# Designing a minibinder for an HPr family phosphocarrier protein

Our target was an HPr family phosphocarrier protein from Bacillota: MVEEKVVLDNDIGLMGRPAANFIQTAKKFLADVYLERDHKVFNGKSIMSVLSMGAGKGAKFTLRTDGPDEKEALEALLTYLKHDITLY

The starting minibinder was: SVKEFLKIIEDSLKEVFEFIFEEQGIKIDMKYYYDEKEGKHILRIKAILKNGEVRKIRLANASIEEITEVFDKGFDKYESGELEEYLDELSQ

Folding the sequences together gives this model.
């Protein structure tokens, strides 16, 4: 299990198209994906769970991956959240 | 509550299904109400496909978990090109 703290810097946060693209990336990996915010845990492979987190611009949460490819999953999702989220 | 849950996610959910897959996007309209004749809370989902076809889905006394499963599976089926088959299974 690996984790990293994230601060969203894009205008809409992890909602709408950014959220869907996050889910599509997360589903490429075998590892479980979790987002933790305000003492609640959200399933990073569930579009409804991620949308319910309500993470707007500047939102802070912990990204956690747990499984055979957990390091690869964490790296890919961090790259998305830090760089690629604004491309779409 | 279910009503409050739907208020939070409705706009983003519509955006996800309408605009993410431009060629195959659908419009979603939702109403949540109490049906006094049946004594049940009803979630009606109207899905309008790109070709103008409409699918109507009715969930009675659905929990947040059940609603989540319906839309999570809908998202997966949309990605795989199987959304229309899934909507047919859900609609009456």
């Amino acid at each position: 299990m690996v984790e990293e703290k994230v601060v969203l810097d894009n205008d809409i946060g992890l909602m709408g198209r950014p959220a869907a693209n996050f889910i599509q990336t997360a589903k490429k990996f075998l590892a479980d994906v979790y987002l933790e915010r305000d003492h609640k845990v959200f399933n990073g492979k569930s579009i409804m769970s991620v949308l319910s987190m309500g993470a707007g611009k500047g939102a802070k949460f912990t990204l956690r991956t747990d499984g055979p490819d957990e390091k690869e999953a964490l790296e890919a999702l961090l790259t998305y959240l830090k760089h690629d989220i604004t491309l779409y | 509550s279910v009503k409050e849950f739907l208020k939070i996610i409705e706009d983003s959910l519509k955006e996800v299904f309408e605009f993410i897959f431009e060629e195959q996007g659908i419009k979603i309209d939702m109403k949540y109400y109490y049906d006094e004749k049946e004594g049940k809370h009803i979630l009606r989902i109207k899905a309008i496909l790109k070709n103008g076809e409409v699918r109507k889905i009715r969930l009675a006394n659905a929990s947040i978990e059940e609603i989540t499963e319906v839309f999570d599976k809908g998202f997966d089926k949309y990605e795989s090109g199987e959304l229309e088959e899934y909507l047919d299974e859900l609609s009456q």

Every structure and binding effect here was predicted from modelled interfaces, and none was measured.

## Glutamate 79 to leucine

With the binder's glutamate 79 changed to leucine, the predicted interaction with the target benefited. On the binder's second helix, glutamate had formed a salt bridge with target Lys27. Leucine instead packed against Lys27 and Gln24, suggesting that covering their carbon chains was worth more than pairing charges. This candidate became the baseline.

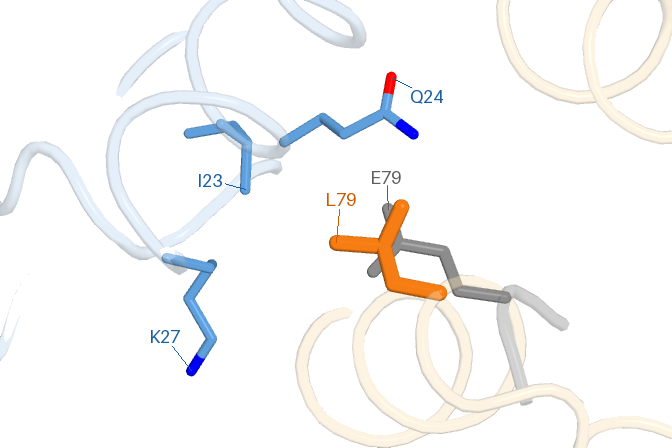
Glutamate 79 to leucine near target Gln24 and Lys27, with the old side chain gray, the new one orange and target residues blue. Only one of the repeated predictions is pictured each time, with dashes for its possible hydrogen bonds; the description keeps to bonds found in a majority of the models.

## Phenylalanine 19 to threonine

Under phenylalanine 19 to threonine, predicted affinity went down. The first-helix ring had rested on target Arg17 and Ala20, while threonine reached only Arg17, whose salt bridge switched from binder Glu22 to Glu23. Perhaps a small, branched side chain covered the arginine poorly.

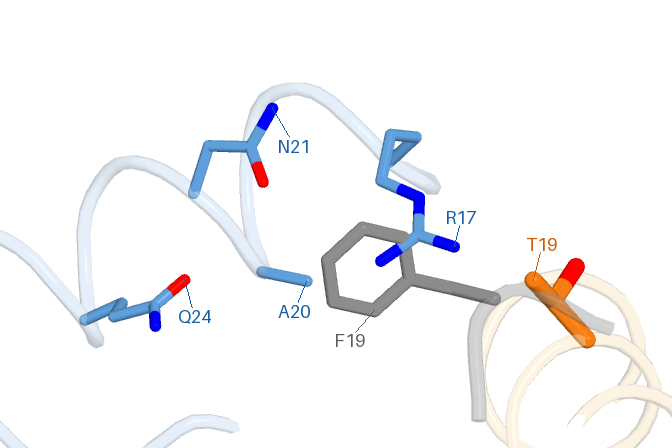
Phenylalanine 19 to threonine beside target Arg17 and Ala20.

## Glutamate 15 to aspartate, valine 16 to isoleucine, phenylalanine 21 to histidine

Next came glutamate 15 to aspartate, valine 16 to isoleucine and phenylalanine 21 to histidine. Predicted affinity improved. Glutamate had only touched target Gly16, but the shorter aspartate also engaged Arg17 through a salt bridge and a backbone hydrogen bond. Isoleucine extended valine's contact with target Ile47 to Gly16 and Leu51, while position 21 stayed off the interface. All three entered the baseline, their individual shares unknown.

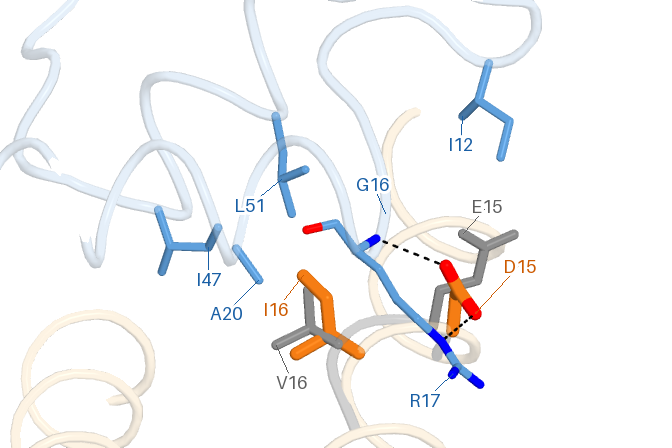
Glutamate 15 to aspartate and valine 16 to isoleucine among target Gly16, Arg17, Ile47 and Leu51.

## Phenylalanine 5 to lysine

Changing phenylalanine 5 to lysine left the modelled interaction essentially unaffected. Lysine gave up the ring's packing on target Met48, apparently a dispensable contact. The baseline kept Phe5.

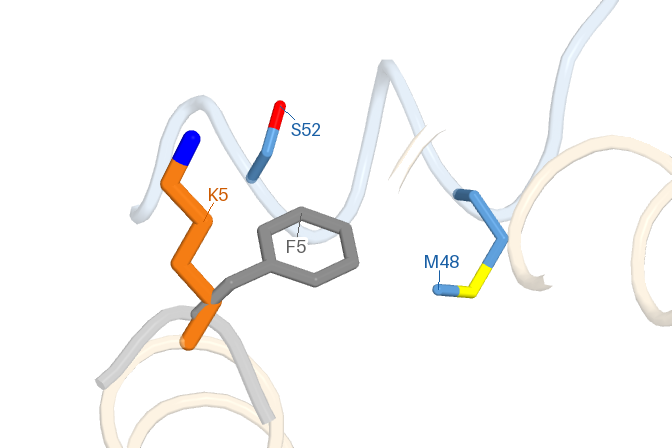
Phenylalanine 5 to lysine near target Met48.

## Isoleucine 16 to histidine, phenylalanine 19 to asparagine, glutamate 22 to tryptophan

Under isoleucine 16 to histidine, phenylalanine 19 to asparagine and glutamate 22 to tryptophan, computed affinity went down sharply. Histidine retained only target Ile47, asparagine traded ring packing for a backbone hydrogen bond to target Arg17, and tryptophan lost the salt bridge to that arginine. Binder Ser12 and Asp15 also lost their hydrogen bonds to the target backbone, so the damage was spread along the first helix.

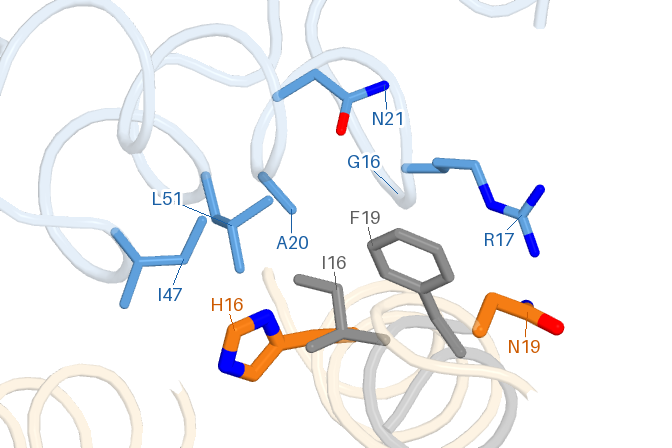
Isoleucine 16 to histidine and phenylalanine 19 to asparagine near target Arg17, Ile47 and Leu51.

## Glutamate 22 to tyrosine, threonine 68 to tryptophan

We logged glutamate 22 to tyrosine with threonine 68 to tryptophan. Predicted affinity worsened. Tryptophan, on the second helix, reached beyond target Met48 to Ser49 and Ser52, but binder Ile9 lost Met48 and Leu51, possibly crowded out. Target Arg17 also lost its salt bridges to positions 22 and 15. Either replacement could have been responsible.

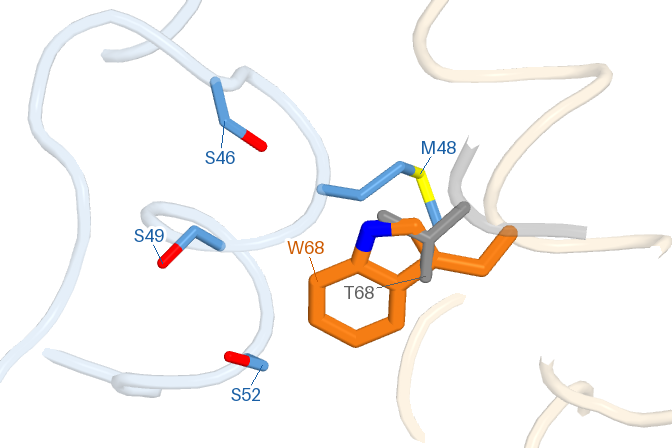
Threonine 68 to tryptophan beside target Met48, Ser49 and Ser52.

## Aspartate 15 to glutamine, aspartate 72 to tryptophan, leucine 79 to asparagine

With aspartate 15 to glutamine, aspartate 72 to tryptophan and leucine 79 to asparagine, the predicted interaction suffered badly. No reliable binding arrangement emerged, leaving only the old contacts to reason from. Binder Asp72 had hydrogen-bonded to target Ser46 and the backbone of Ile47 and Met48, a role that tryptophan seemed ill suited to fill. Asp15's charge pairing and Leu79's hydrophobic surface were removed too.

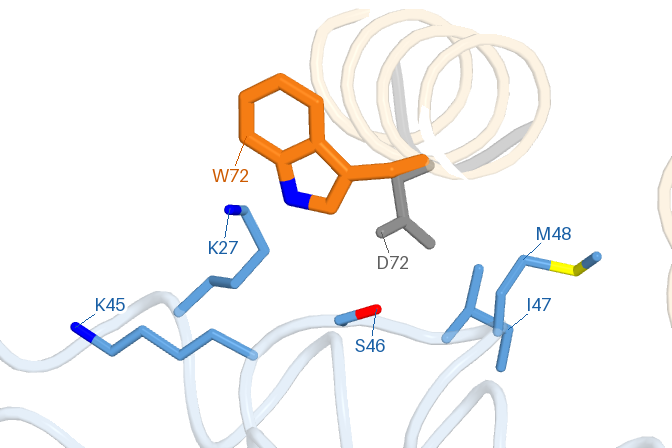
Aspartate 72 to tryptophan near target Ser46, Ile47 and Met48, with the variant laid onto the baseline's pose.

## Serine 12 to leucine, isoleucine 67 to leucine

Under serine 12 to leucine and isoleucine 67 to leucine, expected affinity fell. Leu12 still touched target Leu51 but had no hydroxyl to bond with the Gly16 backbone, and binder Asp15 lost its backbone hydrogen bond to target Arg17. Position 67 had merely grazed target Met48, making position 12 the likelier cause.

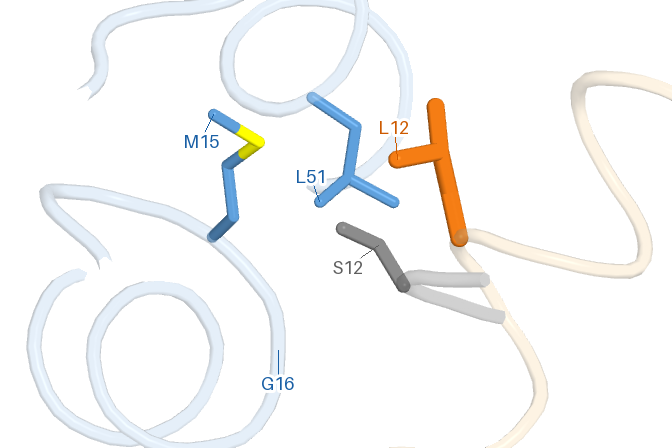
Serine 12 to leucine near target Gly16 and Leu51.

## Serine 12 to glutamate

The next candidate carried serine 12 to glutamate alone. Predicted affinity worsened. Glutamate packed on target Met15 and Leu51, yet the same hydrogen bonds from binder positions 12 and 15 disappeared. Serine's small size and hydroxyl probably let this helix sit close to the target's loop.

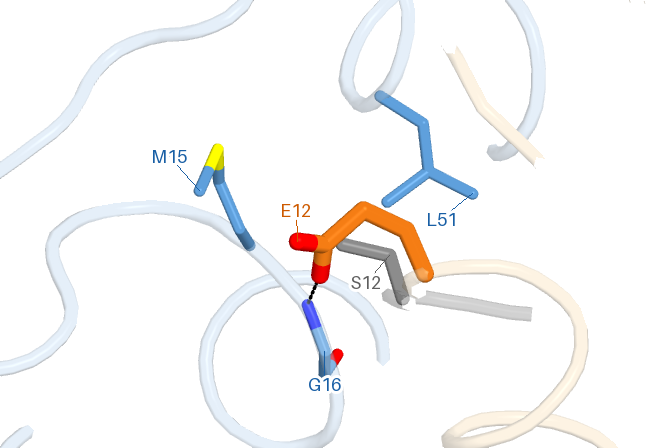
Serine 12 to glutamate near target Met15, Gly16 and Leu51.

## Serine 12 to lysine, aspartate 72 to serine, phenylalanine 75 to aspartate

The modelled interaction suffered severely with serine 12 to lysine, aspartate 72 to serine and phenylalanine 75 to aspartate. The complex could not be placed with confidence. Binder Phe75 had covered target Ala20, Ile23 and Ile47, a nonpolar patch where burying a charge would presumably be costly, but both other replacements also altered hydrogen-bonding residues.

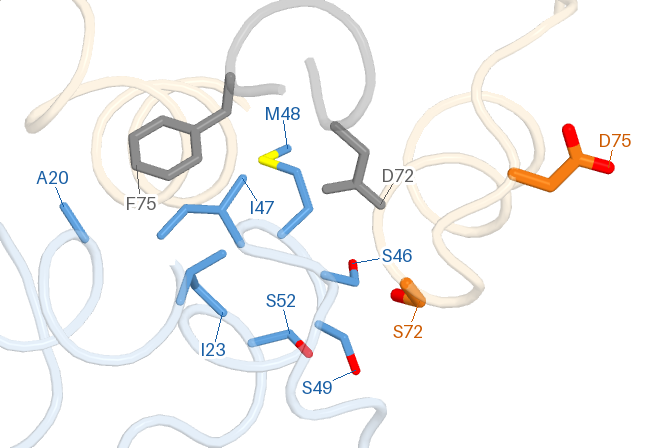
Aspartate 72 to serine and phenylalanine 75 to aspartate near target Ile23, Ser46 and Ile47, with the variant laid onto the baseline's pose.

## Isoleucine 8 to asparagine, phenylalanine 19 to histidine

Under isoleucine 8 to asparagine and phenylalanine 19 to histidine, predicted affinity went up. Position 8 made no lasting target contact either way. Histidine kept a flat ring against target Arg17 but, like threonine earlier, let go of Ala20. The contacts did not explain the gain, and both replacements joined the baseline.

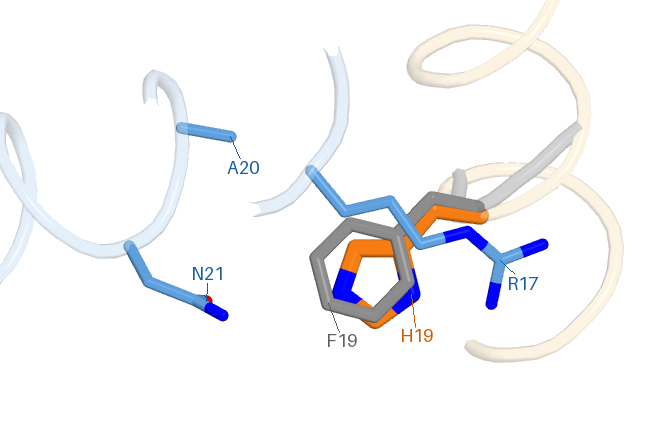
Phenylalanine 19 to histidine beside target Arg17 and Ala20.

## Serine 12 to tyrosine, phenylalanine 75 to valine, leucine 79 to glutamate

We then logged serine 12 to tyrosine, phenylalanine 75 to valine and leucine 79 to glutamate. Computed affinity worsened greatly, and the binder's placement was uncertain. The candidate put bulk beside target Gly16, shrank the side chain covering Ile23 and Ile47, and undid the earlier leucine replacement. Any of these could have contributed.

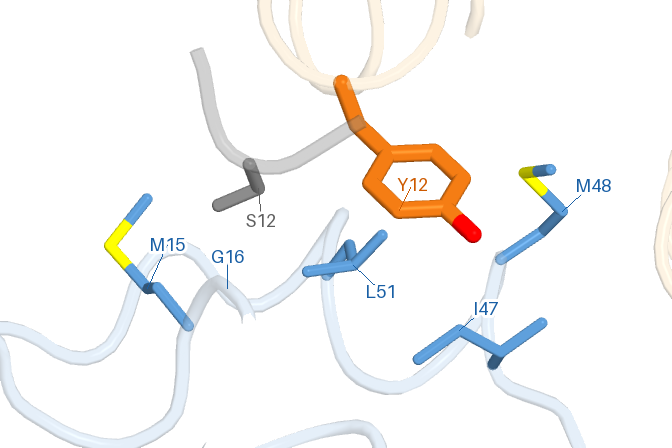
Serine 12 to tyrosine near target Met15, Gly16 and Leu51.

## Leucine 13 to tyrosine, glutamate 18 to serine

With leucine 13 to tyrosine and glutamate 18 to serine, the predicted interaction suffered heavily. Leucine had packed on target Leu51, whereas tyrosine found no stable contact. Glutamate had only brushed target Arg17, so a poor fit of the larger, more polar tyrosine seemed the likelier explanation.

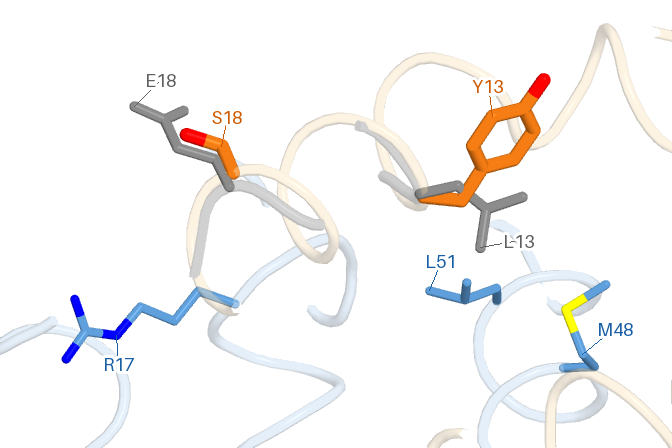
Leucine 13 to tyrosine and glutamate 18 to serine near target Arg17, Met48 and Leu51.

## Isoleucine 16 to tryptophan

Under isoleucine 16 to tryptophan, modelled affinity dropped steeply. Isoleucine had nestled among target Gly16, Ala20, Ile47 and Leu51; tryptophan, like histidine before it, kept only Ile47. Although binder His19 gained a hydrogen bond to target Arg17, binder Ser12 lost its own and Leu13 lost its packing. The site appeared too tight for a ring.

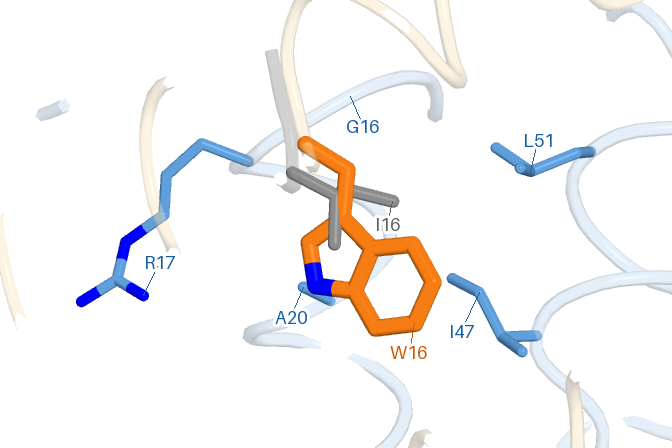
Isoleucine 16 to tryptophan among target Gly16, Ala20, Ile47 and Leu51.

## Leucine 13 to phenylalanine

Next was leucine 13 to phenylalanine. Predicted affinity worsened. The ring added target Met48 to its contact with Leu51, but binder Ile16 lost Ala20 and Leu51. Extra bulk here probably unseated a valuable neighbor.

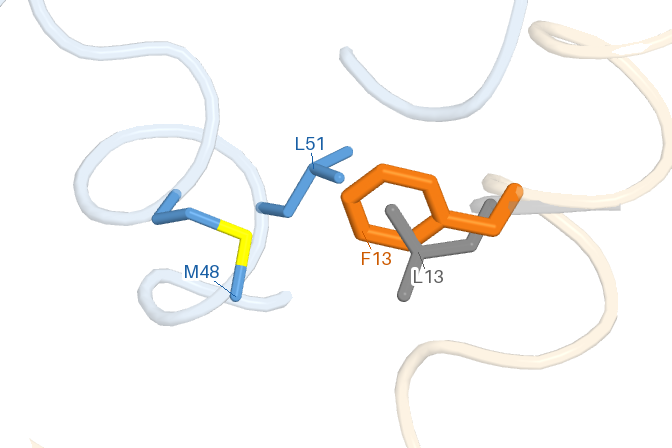
Leucine 13 to phenylalanine beside target Met48 and Leu51.

## Aspartate 72 to arginine

The computed interaction suffered with aspartate 72 to arginine. Arginine only skimmed target Ser46, Ile47 and Met48, losing aspartate's hydrogen bonds, and binder Ile9 and Leu13 lost packing too. Backbone NH groups at the start of a helix welcome a carboxylate, which likely explained the preference for aspartate.

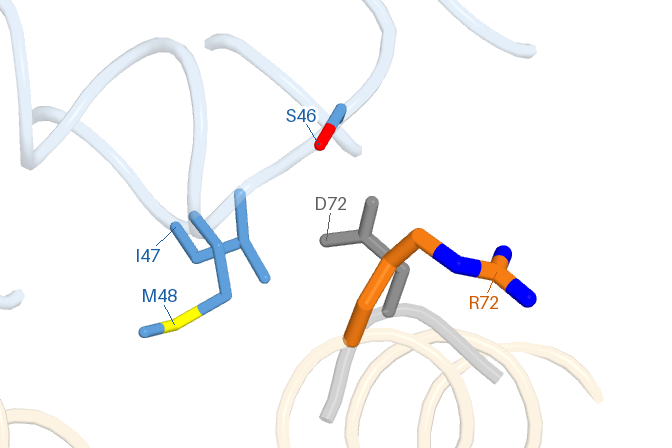
Aspartate 72 to arginine near target Ser46, Ile47 and Met48.

## Isoleucine 67 to valine

Under isoleucine 67 to valine, predicted affinity held steady. Valine lost only a glancing contact with target Met48, and the baseline kept Ile67.

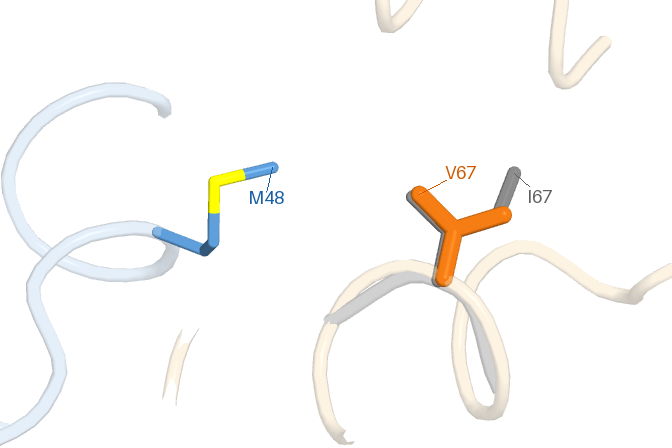
Isoleucine 67 to valine near target Met48.

## What the target wanted

The best design overall carried Asn8, Asp15, Ile16, His19, His21 and Leu79: SVKEFLKNIEDSLKDIFEHIHEEQGIKIDMKYYYDEKEGKHILRIKAILKNGEVRKIRLANASIEEITEVFDKGFDKYLSGELEEYLDELSQ

Its modelled interface was confident, and it was predicted to bind far better than the starting design.

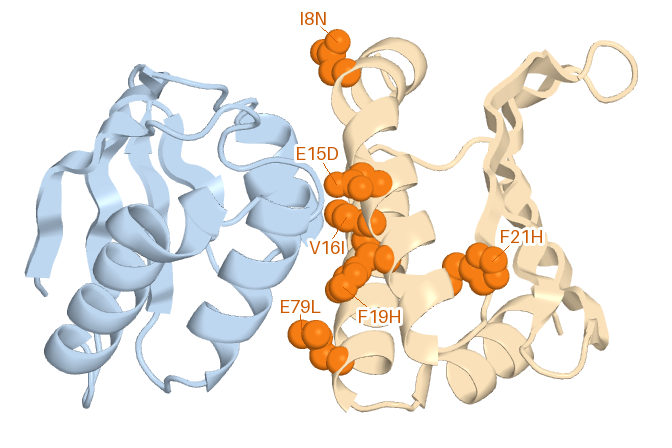
The final complex, with the target pale blue, the binder pale orange and side chains that differ from the start as orange spheres.

The predictions favored a snug hydrophobic center over target Ala20, Ile47, Met48 and Leu51, with medium aliphatic side chains at binder positions 13 and 16. Binder Ile9, Thr68, Phe71 and Phe75 completed the packing, though none was tested alone.

Around that center, they favored small polar anchors: binder Ser12 and Asp15 at the backbone of target Gly16 and Arg17, and binder Asp72 at target Ser46 and the helix start beyond it. In the best design, target Arg17 met acids at binder positions 15 and 22 and a ring at 19. Near target Gln24, leucine was preferred to glutamate at binder position 79, while binder Asp76 paired with target Lys27.

Binder positions 5 and 67 tolerated the replacements tried alone. The predictions argued against rings at 13 or 16, longer side chains at 12, and a positive charge at 72. Above all, they disfavored gaining a contact at the expense of a neighbor's packing or a hydrogen bond to the target's backbone.